The starting design is a nanobody modelled against a Gar1-like small nucleolar RNP protein from Methanosarcinales, possibly just one domain of it.

Target: MKRLGTVVQVVAQQGLLVRGDNIKPDTSLRDLPRINSVVVDKSVKRIGKVNGVIGPVKSPYITIKVFGDVSGPELKKYLNEKVYVK

Starting design: QVQLVESGGGLVQAGGSLRLSCAASERISNFAYMGWFRQAPGKEREFVAAIIILYDFTDYADSVKGRFTISRDNNKNTISLQMNSLKPEDTAVYYCAASKSPYTRWQYDTLAHWGQGTQVTVSS

Folding the sequences together gives this model.
């Protein structure tokens, strides 16, 4: 289980924006989080899938499209929490 | 063809303010991000501020946080950059950028659309 980073924005019923902890300016495209990778919380509960990587080279963000079974109130609890890929 | 047109640049004294605008030829909601970059003579183009459209999230370079504010007007297909407390170090050509690519770090985005740029000069 590999850490993606910390959730910095929640878009209700739609997605999470994650500040990438492990993406450096010289990280190659092959080492970026892969689109459709399954995203989990610290208990290995499935949240959604990587939808993209976007942002400045020095501080990129990872975009997450959440699964339809994750409720809005449940999703908001992830704000400031760490998330991971399997 | 996406077209971006910047306006609002000029000469201003240190401590002053300017407001830049960028008009897009299509709806802002069509883009993954829109933002501002700048390039001073002899330097690399650097990130200033952007909006990650789908996530309604604004991000700023550390050097401009608290002084610059990016905003959008969906009805006019524009983004703006309010620049307050300007310093001589803010002197640069400012470029508007927009891209539909959801998978890129912005300095590497070869699919981004760019405006022609607007000069901002901050005198001491």
């Amino acid at each position: 289980m590999k850490r993606l980073g910390t959730v910095v924005q929640v878009v209700a019923q739609q997605g999470l924006l994650v500040r990438g902890d492990n993406i450096k300016p010289d990280t190659s495209l092959r080492d970026l989080p892969r689109i459709n990778s399954v995203v989990v919380d610290k208990s290995v509960k499935r949240i959604g899938k990587v939808n993209g990587v976007i942002g400045p080279v020095k501080s990129p963000y990872i975009t997450i499209k959440v699964f339809g079974d994750v409720s809005g109130p449940e999703l908001k609890k992830y704000l400031n929490e760490k998330v991971y890929v399997k | 063809q996406v077209q971006l047109v910047e306006s609002g640049g000029g000469l201003v004294q240190a401590g002053g303010s300017l407001r830049l605008s960028c008009a897009a030829s299509e709806r802002i909601s069509n883009f993954a991000y829109m933002g501002w970059f700048r390039q001073a003579p002899g330097k690399e183009r650097e990130f200033v501020a952007a909006i990650i459209i789908l996530y309604d999230f604004t991000d700023y370079a550390d050097s401009v946080k608290g002084r610059f504010t990016i905003s959008r007007d969906n009805n006019k297909n524009t983004i703006s950059l309010q620049m307050n407390s300007l310093k001589p170090e803010d002197t640069a050509v400012y470029y508007c950028a927009a891209s539909k690519s959801p998978y890129t770090r912005w300095q590497y985005d070869t699919l981004a659309h760019w405006g022609q740029g607007t000069q901002v000069t901050v005198s001491s």

Residues are numbered sequentially along each chain, without antibody numbering conventions. The binder's CDR2 loop lies across target strands bearing V8, Q9, V11, L17 and Y61. Its CDR3 loop pairs backbone to backbone with target V53 and G55 and reaches the neighbouring loops.

Structures and outcomes alike are computed, not measured, so every verdict rests on a predicted interface. Each trial makes replacements in the binder's parent sequence, the best design so far.

## Trial 1: F57D

Problem: Binder F57, in CDR2, rests on target V8, Q9, L17 and Y61. What does F57D do?

Solution: It comes out far behind in the prediction and is dropped. No reliable pose emerges. A short, charged side chain is probably a poor cover for this largely nonpolar patch.

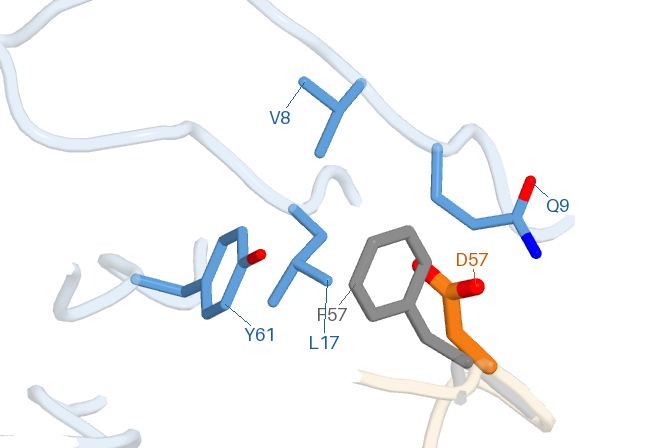
F57D is overlaid on the parent's pose near V8, Q9, L17 and Y61, with the old side chain gray, the new one orange and target residues blue. Here and below, any dashes link polar atoms that lie close in one sampled model; only those that persist from model to model count as bonds in the text.

## Trial 2: I52F and D59M

Problem: In CDR2, binder I52 touches target L17, I54 and Y61, while binder D59 lies against Y61 and hydrogen-bonds to it. How do I52F and D59M fare together?

Solution: The pair comes out far behind, leaving the parent sequence in place. The model finds no convincing pose. Crowding by phenylalanine or loss of aspartate's hydrogen bond could each be responsible.

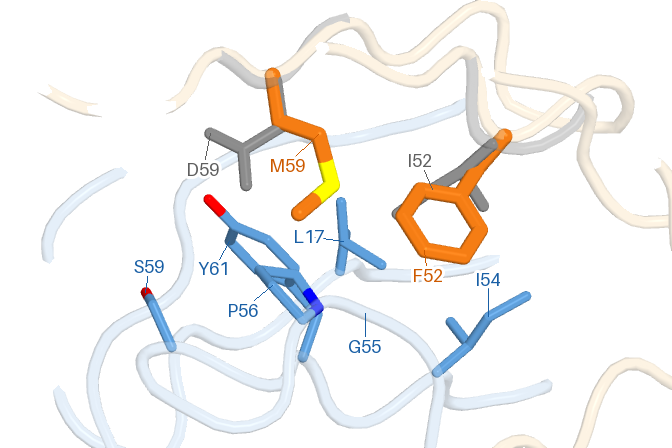
I52F and D59M are overlaid on the parent's pose near target L17, I54 and Y61.

## Trial 3: F57I

Problem: F57I puts a branched hydrocarbon where the binder's ring meets target V8, Q9, L17 and Y61. What follows?

Solution: The prediction puts it far behind, and it is discarded. Isoleucine keeps target Q9 and L17 but misses V8 and Y61, and binder Y55 loses target G15 and L16. Hydrophobicity seems insufficient without the ring's breadth.

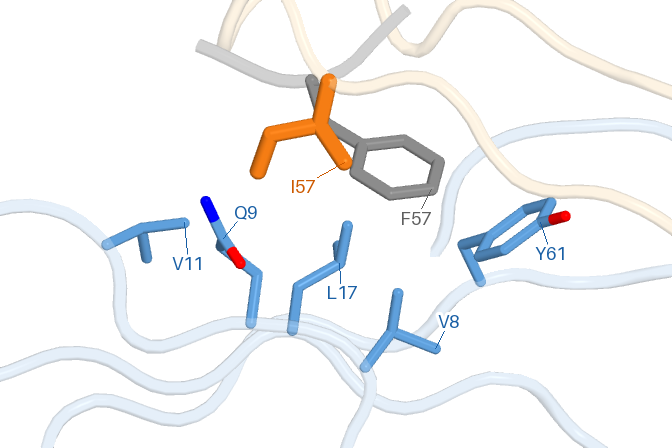
F57I is shown with target V8, Q9, L17 and Y61.

## Trial 4: P102Y

Problem: Binder P102, in CDR3, forms a backbone hydrogen bond with target V53. How does P102Y compare?

Solution: It comes out about level, so the parent sequence stays. Tyrosine preserves the bond and adds contact with target I54 and T63, yet the extra packing brings no clear predicted gain.

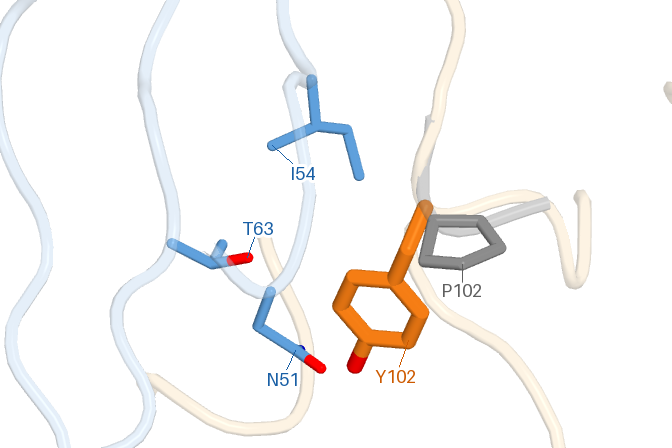
P102Y is shown with target N51, I54 and T63.

## Trial 5: P102R

Problem: P102R places a long, positive side chain at the same backbone link to target V53. What is the result?

Solution: This replacement comes out ahead in the prediction and enters the parent sequence. Arginine retains the backbone bond with no steady new contact, so the contacts leave the gain unexplained.

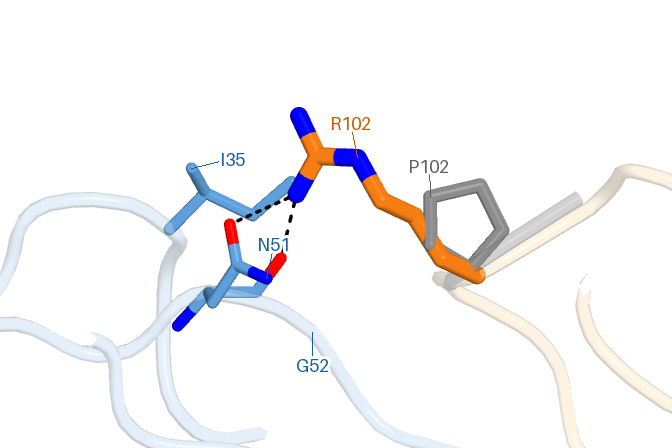
P102R is shown with target I35, N51 and G52.

## Trial 6: F57L

Problem: What happens when F57L sets leucine in place of the ring on target V8, Q9, L17 and Y61?

Solution: The design comes out far behind and is set aside. It adopts a different pose, with leucine touching only target Q9. As with isoleucine, the likely shortcoming is the lack of a broad, flat face.

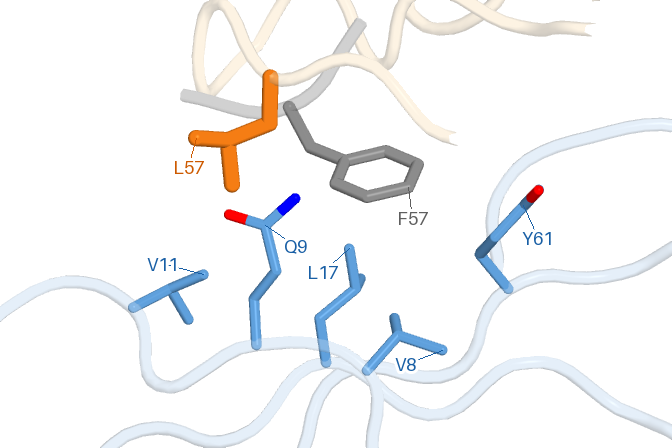
F57L is shown with target V8, Q9, L17 and Y61.

## Trial 7: Y55L

Problem: Binder Y55, in CDR2, contacts target V11, G15, L16, L17 and T63. Its backbone hydrogen-bonds to target Q9, and its hydroxyl to the backbone of target I64. How does Y55L fare?

Solution: It comes out behind, and the parent sequence keeps tyrosine. Leucine reaches only target V11 and L17, the hydrogen bonds disappear and the pose shifts. The smaller side chain probably underfills the site.

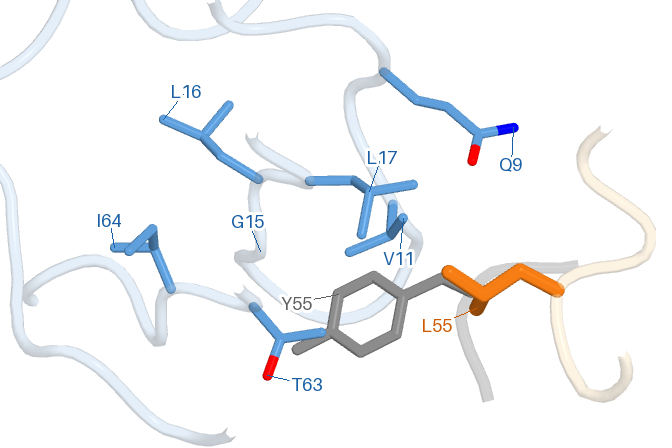
Y55L is shown with target Q9, V11, L17, T63 and I64.

## Trial 8: D59N

Problem: Binder D59 touches and hydrogen-bonds to target Y61. What does D59N, similar in shape but neutral, change?

Solution: The prediction places it behind, so aspartate stays. Asparagine maintains both interactions with target Y61, but others lapse, including binder D56's bond to target Q9. The charge may matter, though the local contacts do not show why.

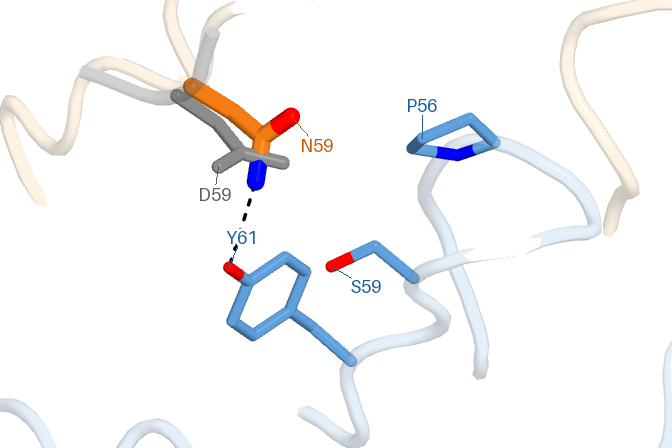
D59N is shown with target P56, S59 and Y61.

## Trial 9: T104V and R105S

Problem: In CDR3, binder T104 pairs with the backbone of target V53. Binder R105 hydrogen-bonds to the backbone of target K24, P25 and T27 and lies against V57 and P60. What comes of T104V with R105S?

Solution: Together they come out behind and are not kept. The pose shifts, valine only grazes target V53, and serine has no stable contact. Losing arginine's reach is a plausible cause, but this trial cannot separate the replacements.

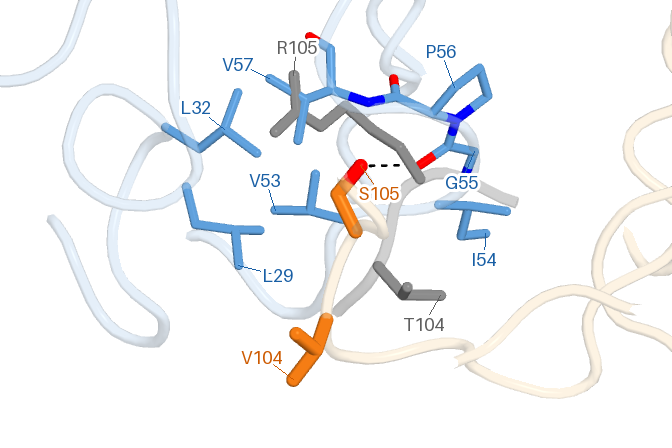
T104V and R105S are shown with target V53, G55, P56 and V57.

## Trial 10: Y103R

Problem: Binder Y103, in CDR3, sits against target L32, I35, G52 and V53 and hydrogen-bonds to the backbone of P33. Where does Y103R land?

Solution: It comes out roughly even, and the parent sequence is unchanged. Arginine makes no lasting target contact and the binder takes a different pose, so the tie says little about tyrosine's value in the original one.

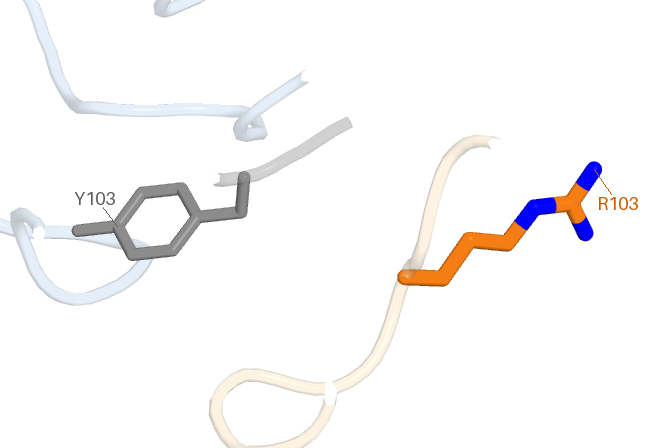
Y103R is shown with the old binder overlaid on the new pose and no target residue near enough to draw.

## Trial 11: Y55S and W106N

Problem: Binder Y55 occupies the site around target V11, L17 and T63. Binder W106, in CDR3, covers target I54, G55 and P56 and bonds to G55 through its backbone. How do Y55S and W106N fare?

Solution: The combination comes out behind and is dropped. In a shifted pose, serine hydrogen-bonds to target Q9 and asparagine merely brushes target R34. Lost aromatic packing probably hurts, though each replacement's share is unknown.

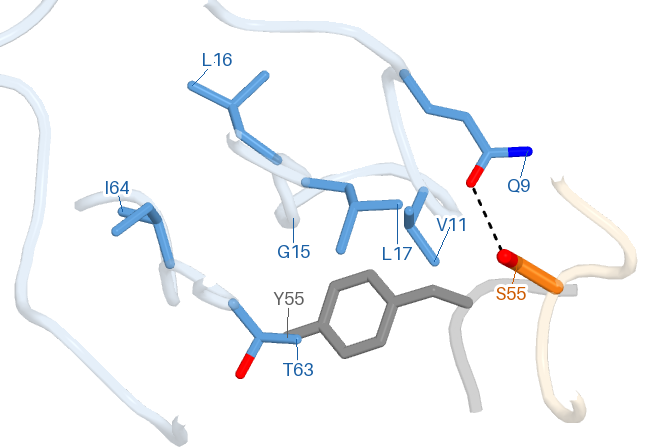
Y55S is shown with target Q9, V11, L17 and T63.

## Trial 12: Y55F and T104V

Problem: Y55F removes the hydroxyl that bonds to target I64. T104V swaps a hydroxyl for a methyl where the binder's backbone meets target V53. What is their joint effect?

Solution: They come out ahead in the prediction, and both join R102 in the parent sequence. Phenylalanine keeps the ring's packing and the backbone bond to target Q9, against which it now also packs. Valine keeps the bond to target V53, while binder D56 loses its bond to Q9. Both hydroxyls appear dispensable, but neither replacement can take the credit alone.

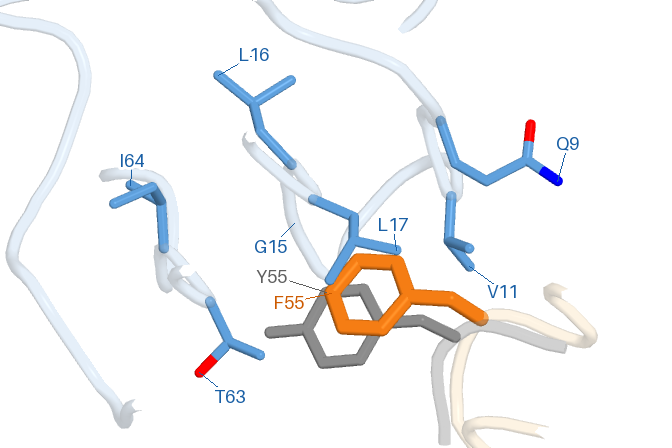
Y55F is shown with target Q9, V11, L17, T63 and I64.

## Trial 13: F57K and R105S

Problem: Binder F57 spans target V8, Q9, L17 and Y61, and binder R105 bonds to the target's K24 to T27 loop. What do F57K and R105S do together?

Solution: They come out far behind, so neither carries forward. Lysine touches only target L17 and Y61, and serine skims target G55 and V57. Weakening both loops' contacts at once may explain the large drop.

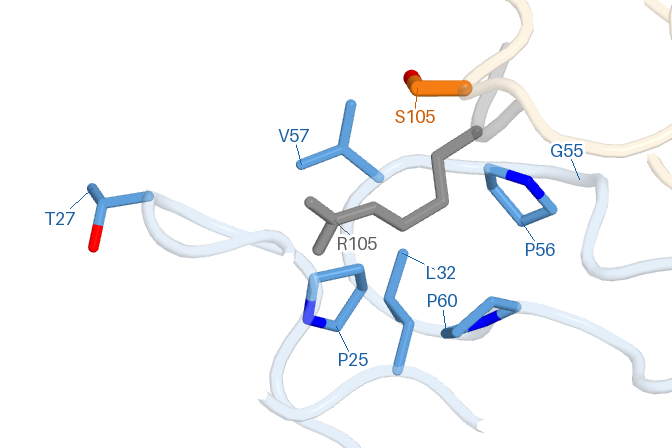
R105S is shown with target P25, T27, G55, V57 and P60.

## Trial 14: F55Q

Problem: Binder F55 lies against target Q9, V11, G15, L16, L17 and T63. How does F55Q compare?

Solution: Glutamine comes out far behind, and phenylalanine remains. The backbone bond to target Q9 survives, but packing shrinks to V11 alone. This suggests that the ring's fit matters more here than polar groups do.

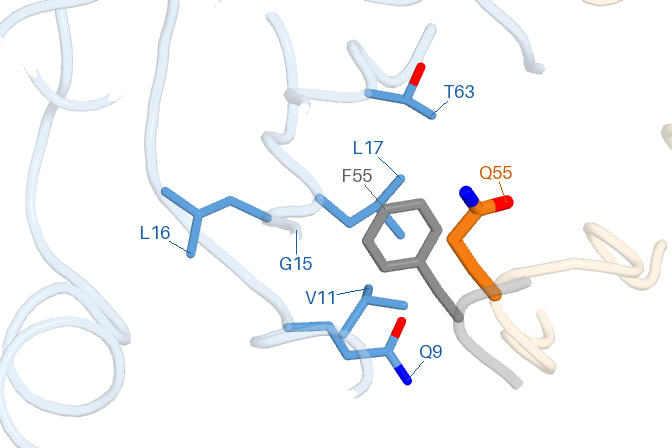
F55Q is shown with target Q9, V11, L17 and T63.

## Trial 15: R105S

Problem: Binder R105 links the backbone of target K24, P25 and T27 with V57 and P60. What does R105S do by itself?

Solution: The prediction puts it behind, and the parent sequence holds. Serine just grazes target G55 and V57 and is probably too short to bridge these loops. This replacement alone is costly, so it may have contributed in trials 9 and 13.

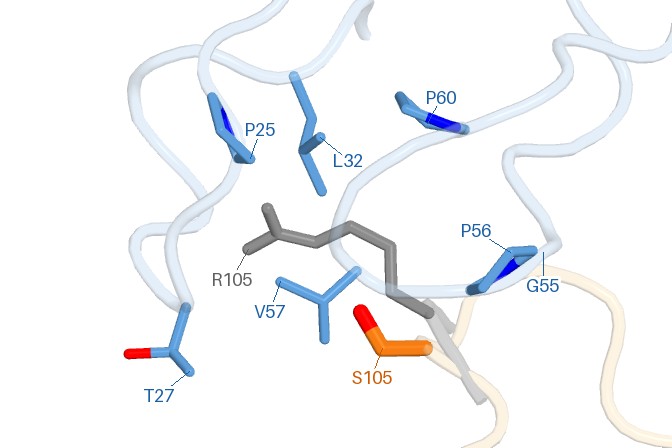
R105S is shown with target P25, T27, V57 and P60.

## Trial 16: A32S and F57K

Problem: Binder A32, in CDR1, lightly touches target I54, while binder F57 covers target V8, Q9, L17 and Y61. How do A32S and F57K fare?

Solution: The pair comes out behind and is not adopted. Serine remains at the fringe of target I54, lysine misses V8 and Q9, and binder D59 loses its bond to target Y61. New CDR3 contacts with target I35 and I54 do not compensate. The missing ring is the likelier cause, although F57K is never tested alone.

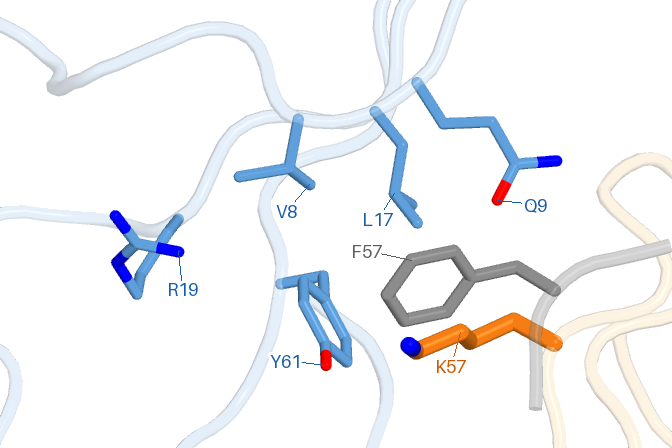
F57K is shown with target V8, Q9, L17 and Y61.

## The final design

The best design is that of trial 12, carrying Y55F, P102R and T104V. It comes out ahead of the start, with a confidently predicted interface in which binder R102 also hydrogen-bonds to target N51.

Final design: QVQLVESGGGLVQAGGSLRLSCAASERISNFAYMGWFRQAPGKEREFVAAIIILFDFTDYADSVKGRFTISRDNNKNTISLQMNSLKPEDTAVYYCAASKSRYVRWQYDTLAHWGQGTQVTVSS

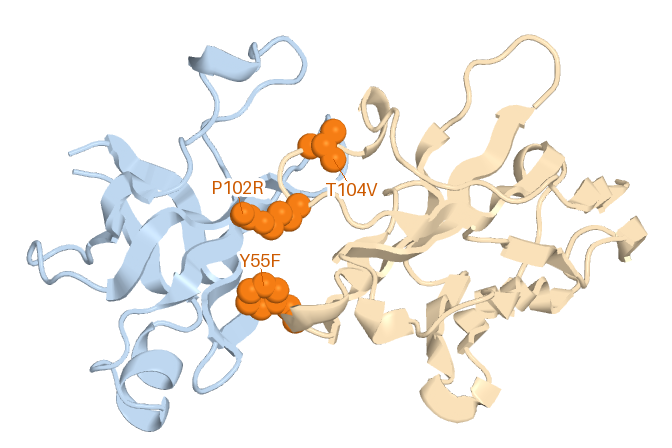
The final complex shows the target in pale blue, the binder in pale orange and the changed side chains as orange spheres.

## What this target wants

The predictions favor aromatic rings in CDR2: phenylalanine at binder 57 over target V8, Q9, L17 and Y61, and phenylalanine or tyrosine at binder 55 beside target V11, L17 and T63. Every aliphatic, polar or charged replacement tried at these positions belongs to a design that falls behind. At binder 59, aspartate is preferred to asparagine beside target Y61.

In CDR3, the predictions favor arginine at 102 and a long arginine at 105 to reach the target's K24 to T27 loop. The backbone pairing with target V53 accommodates threonine or valine at binder 104. Binder I52, Y103 and W106 supply nonpolar packing in the model, but their individual importance is unsettled. Above all, the predictions argue against giving up the CDR2 rings or shortening binder R105.